Biochemist: The target is the cytochrome bc1 complex Rieske iron-sulfur subunit from an unclassified Pseudonocardia: MPAGLTAVDDVPVGGGRVFAEQRVVVTRPDANTVLAFDATCPHQGCLVDQVSRAGISCPCHGSLFAVSDGAPLDGPARAPLTSRPVRVESGQVVLA

The starting nanobody, numbered sequentially along its chain, is: EVQLVESGGGVVQPGRSLRLSCAASGFTISDGWMHWVRQAPGKGLEWIGNIFEDGETNYNPSLKSLVTISRDDSTNTLYLQMNSLRAEDTAIYYCARFRGGPKGVAYWGKGTLVTVSS

Structural biologist: All structures and effects on binding here come from computation rather than measurement.

Biochemist: What does the first trial, F52D in the nanobody's CDR2, do?

Structural biologist: The starting design has no reliable placement on the target, so F52's partners are unknown. The mutation comes out behind in the prediction. It trades an aromatic ring for a short, negatively charged side chain, but the variant's placement is also too uncertain to explain the loss.

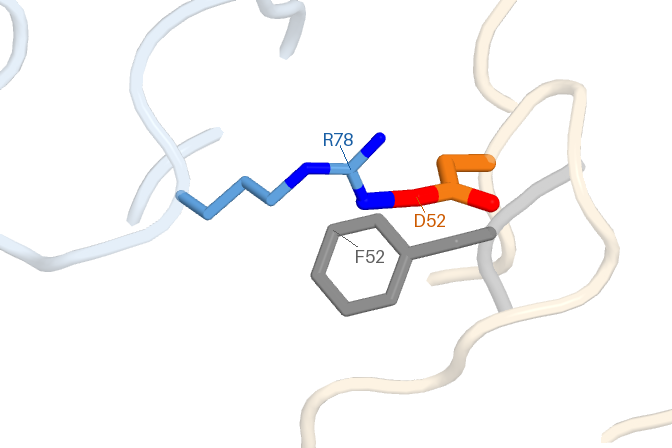
F52D near target R78, with the old side chain in gray, the new one in orange and target residues in blue. Throughout, dashed lines are the polar contacts of just the one model drawn; only those that persist from model to model count as bonds in the text.

Biochemist: What about N50M/F52D, both in CDR2?

Structural biologist: Neither original residue has contacts I can trust. The pair is predicted to impair binding. Replacing a polar amide with hydrophobic methionine neither rescues F52D nor settles the pose.

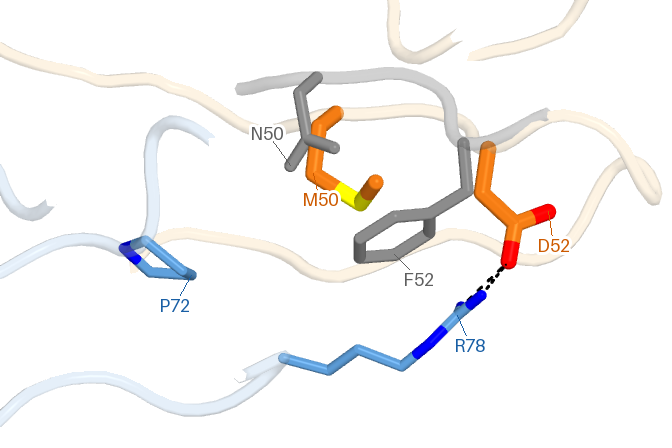
N50M/F52D with target P72 and R78.

Biochemist: And W33Y/F52D, which also shrinks an aromatic ring in CDR1?

Structural biologist: What W33 touches at the start is equally unclear. This variant also falls behind in the prediction, with no dependable structure to show why.

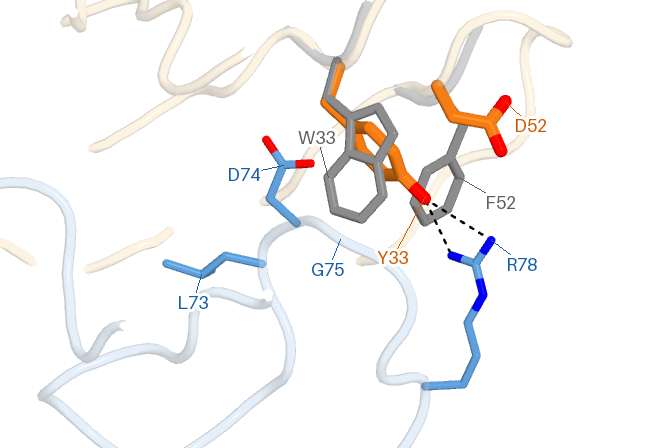
W33Y/F52D with target L73, D74, G75 and R78, the old binder overlaid on the new pose.

Biochemist: How does W33K fare?

Structural biologist: Exchanging that tryptophan for a flexible, positively charged lysine is predicted to be damaging. The lysine's contacts are unresolved, though the loss of a broad ring surface may matter.

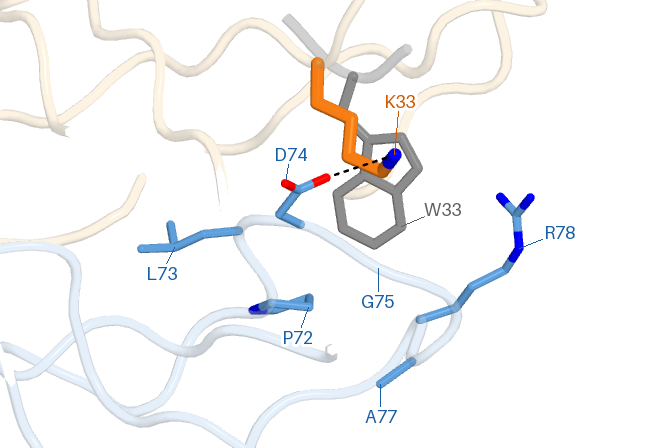
W33K with target P72, L73, D74 and R78.

Biochemist: What happens with H35Q, also in CDR1?

Structural biologist: H35 has no assignable partner. Glutamine, polar like histidine but more flexible, comes out behind in the prediction. The pose stays uncertain, and so does the cause.

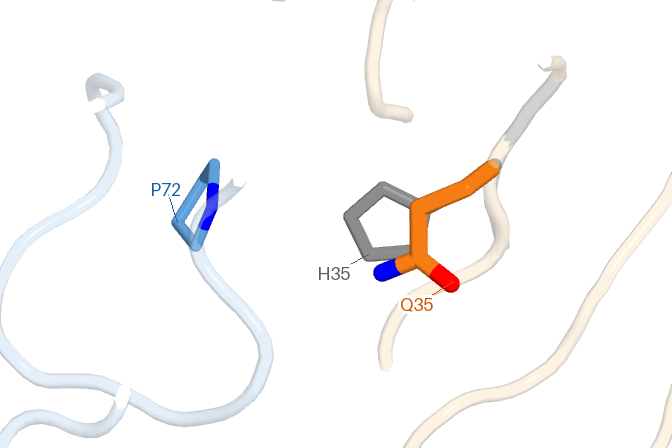
H35Q near target P72, the old binder overlaid on the new pose.

Biochemist: And W33L/F52Y?

Structural biologist: Here the same two aromatics with unknown partners change, one to a smaller aliphatic residue and the other by gaining a hydroxyl. Together the mutations are predicted to impair binding. There is no credible pose, and I can't divide the blame.

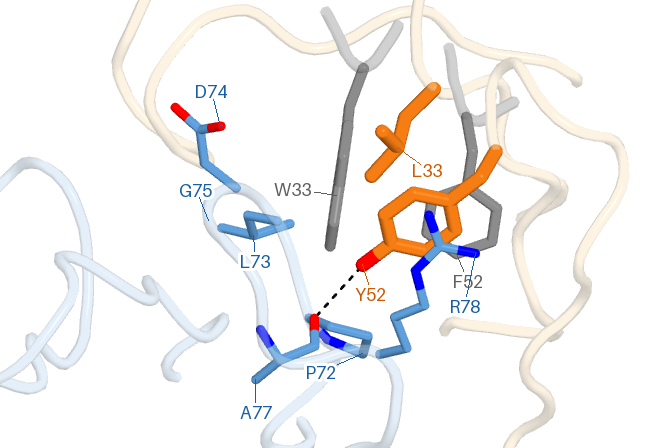
W33L/F52Y with target P72, L73, D74 and R78.

Biochemist: What does D54G do in CDR2?

Structural biologist: I can't yet say what the nanobody's D54 touches. Removing its side chain is predicted to be damaging. Lost charge or a looser loop could be responsible, but there are no reliable contacts to judge by.

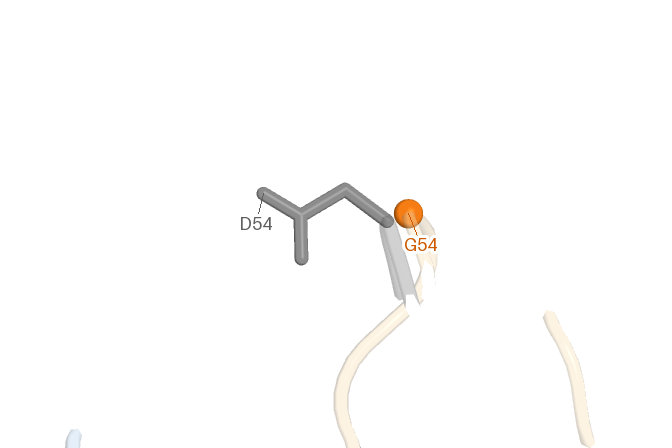
D54G, the old binder overlaid on the new pose, with no target residue close enough to draw.

Biochemist: How about W33Y alone?

Structural biologist: W33's contacts are still undefined. Tyrosine comes out behind in the prediction, again without a settled pose, which suggests that being aromatic is not enough here. The starting design remains the running best.

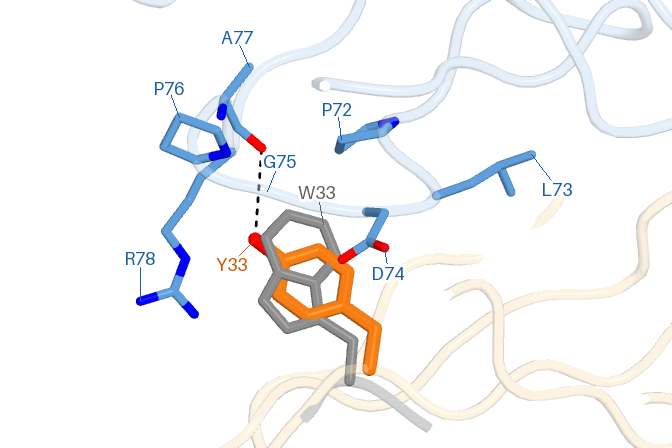
W33Y beside the target stretch from P72 to R78.

Biochemist: What about H35V/N58L, in CDR1 and CDR2?

Structural biologist: Neither polar residue has known partners. The pair comes out ahead in the prediction and becomes the running best. The nanobody now has a credible pose, with V35 grazing target L73 and L58 resting against target P72. Hydrophobic side chains probably suit this nonpolar part of the target loop better, though neither mutation can be credited separately.

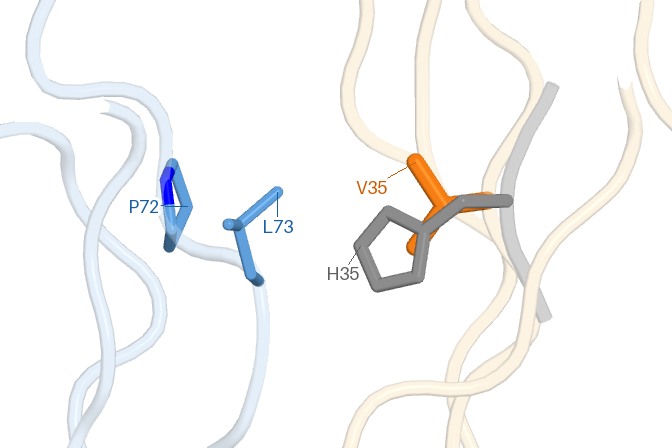
H35V with target P72 and L73.

Biochemist: Building on that, what does V35M/G100K do?

Structural biologist: V35 lightly touches target L73, and G100 in CDR3 makes a backbone hydrogen bond to target D74. The variant falls far behind in the prediction and loses its defined pose. Either longer side chain might crowd the interface.

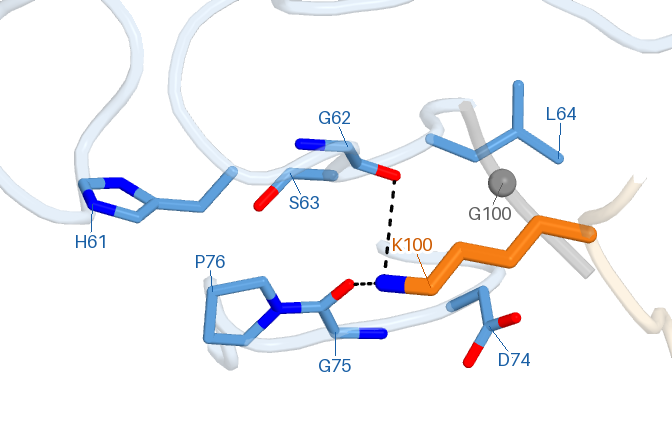
G100K with target H61, G62, L64, D74 and G75.

Biochemist: And G100N by itself?

Structural biologist: This changes only the glycine bonded to target D74. It is predicted to impair binding severely, and no trustworthy contacts remain. Asparagine has the backbone groups for that bond too, so I infer that the position needs glycine's tiny size or the unusual backbone angles it allows.

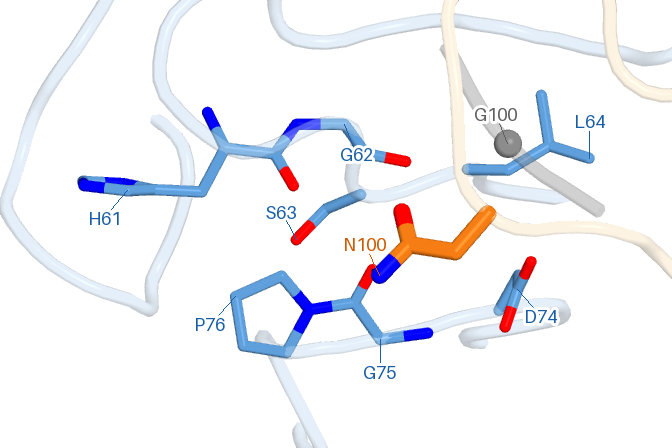
G100N with target H61, G62, L64, D74 and G75.

Biochemist: What about G100E/G104M, both in CDR3?

Structural biologist: G100 has its bond to target D74, while G104 just brushes target A54. The pair is predicted to be highly damaging, and the placement becomes uncertain. Losing G100 could be enough, and glutamate might also repel target D74. This says little about methionine at 104.

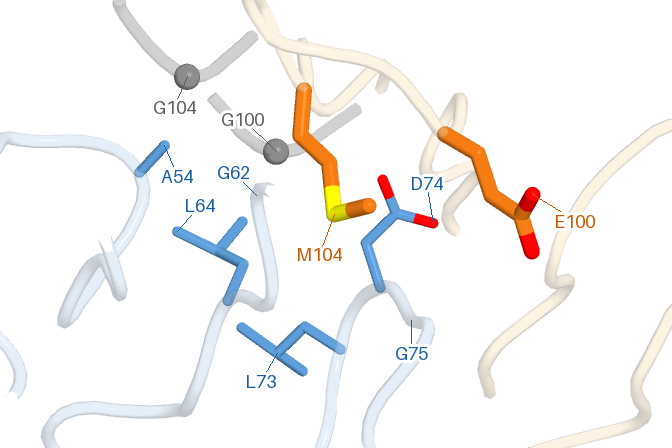
G100E/G104M overlaid on the earlier design's pose, with target A54, G62, L64 and D74.

Biochemist: How does G104A fare?

Structural biologist: G104 has only that glancing contact with target A54. Alanine is predicted to improve binding and joins H35V/N58L in the running best. It sits against target L64, on a strand. The added methyl group plausibly fills a small hydrophobic gap, and it may also steady CDR3.

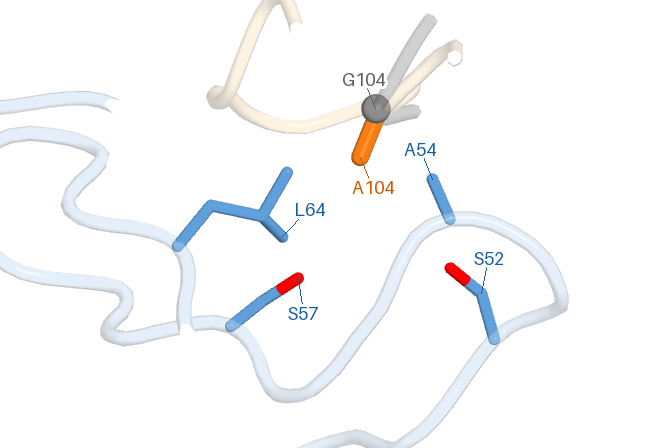
G104A with target S52, A54, S57 and L64.

Biochemist: And W33Y/G100S?

Structural biologist: In the running best, W33 lies across target P72, L73, D74, G75, A77 and R78, and G100 keeps its bond to target D74. This variant comes out far behind in the prediction and cannot be placed reliably. Both mutations are suspect: tyrosine would cover less of the loop, and even serine may not fit where glycine does.

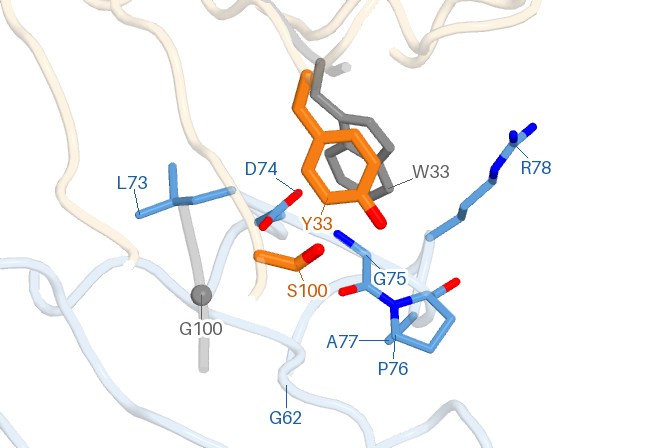
W33Y/G100S overlaid on the earlier design's pose, with target G62 and the stretch from L73 to R78.

Biochemist: What does F98Y do in CDR3?

Structural biologist: F98 nestles against target L64 and L73. Tyrosine is predicted to be tolerated, with essentially no change, so the running best keeps phenylalanine. The new ring meets both leucines, while the nanobody's W47 trades packing against target P72 for target D69. The ring seems to do the work, with no net benefit from the hydroxyl.

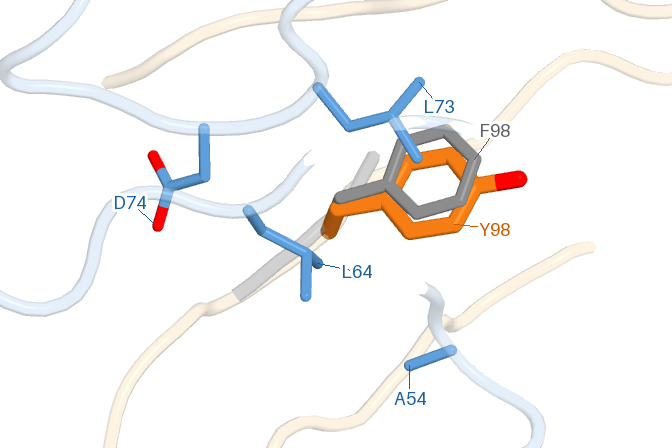
F98Y with target A54, L64, L73 and D74.

Biochemist: What about F52D/G101T?

Structural biologist: F52 leans on target R78, and G101 in CDR3 skims target S57 and G62. The pair is predicted to be advantageous and becomes the running best. D52 forms a salt bridge with target R78, and T101 fits against target G62. Elsewhere, V35 settles onto target L73, and L58 shifts from target P72 to R78. W33 loses its contact with target A77, and the nanobody's D54 gives up its own salt bridge to target R78.

Charge pairing and closer CDR3 packing could both contribute. F52D alone is predicted to harm the starting design, so it may help only once the pose is established, or G101T may supply the gain.

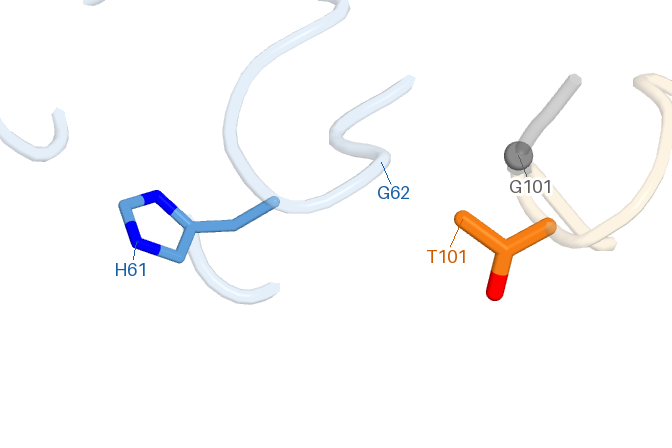
G101T with target H61 and G62.

Biochemist: Which design is best overall?

Structural biologist: The one carrying H35V/F52D/N58L/G101T/G104A, which comes out far ahead of the start in the prediction and has a confidently modelled interface: EVQLVESGGGVVQPGRSLRLSCAASGFTISDGWMVWVRQAPGKGLEWIGNIDEDGETLYNPSLKSLVTISRDDSTNTLYLQMNSLRAEDTAIYYCARFRGTPKAVAYWGKGTLVTVSS

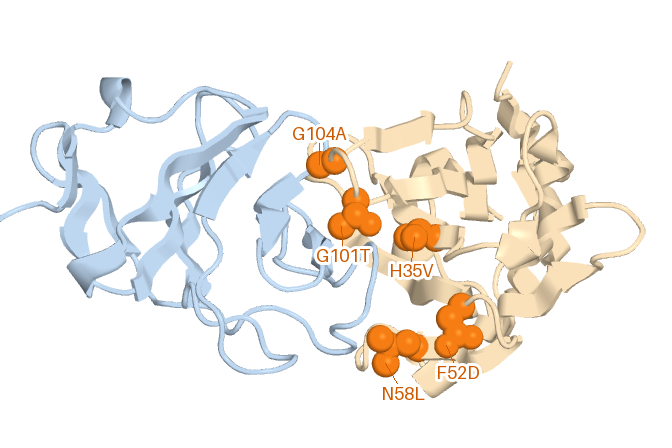
The whole final complex, with the target in pale blue, the binder in pale orange and side chains that differ from the start as orange spheres.

Biochemist: So what does this target want from a binder?

Structural biologist: The predictions favor hydrophobic cover over target L64, P72 and L73. That means a broad tryptophan at binder position 33, a ring at 98 that can be phenylalanine or tyrosine, and alanine over glycine at 104. Valine at 35 and leucine at 58 are favored as a pair.

Around that patch, they favor glycine at 100 for its backbone bond to target D74 and, in this setting, aspartate at 52 facing target R78 together with threonine at 101 against target G62. The modelled interface also has N50 hydrogen-bonding to the backbone of target P72, and A106 against target A54. The framework takes part too: L45 and W47 make backbone hydrogen bonds to target S68 and D69 respectively, and W47 lies against target A71 and P72.

The predictions argue most strongly against adding a side chain at binder position 100. Judging from the less certain starting design, they also disfavor shrinking W33, putting glutamine at 35 or reducing D54 to glycine.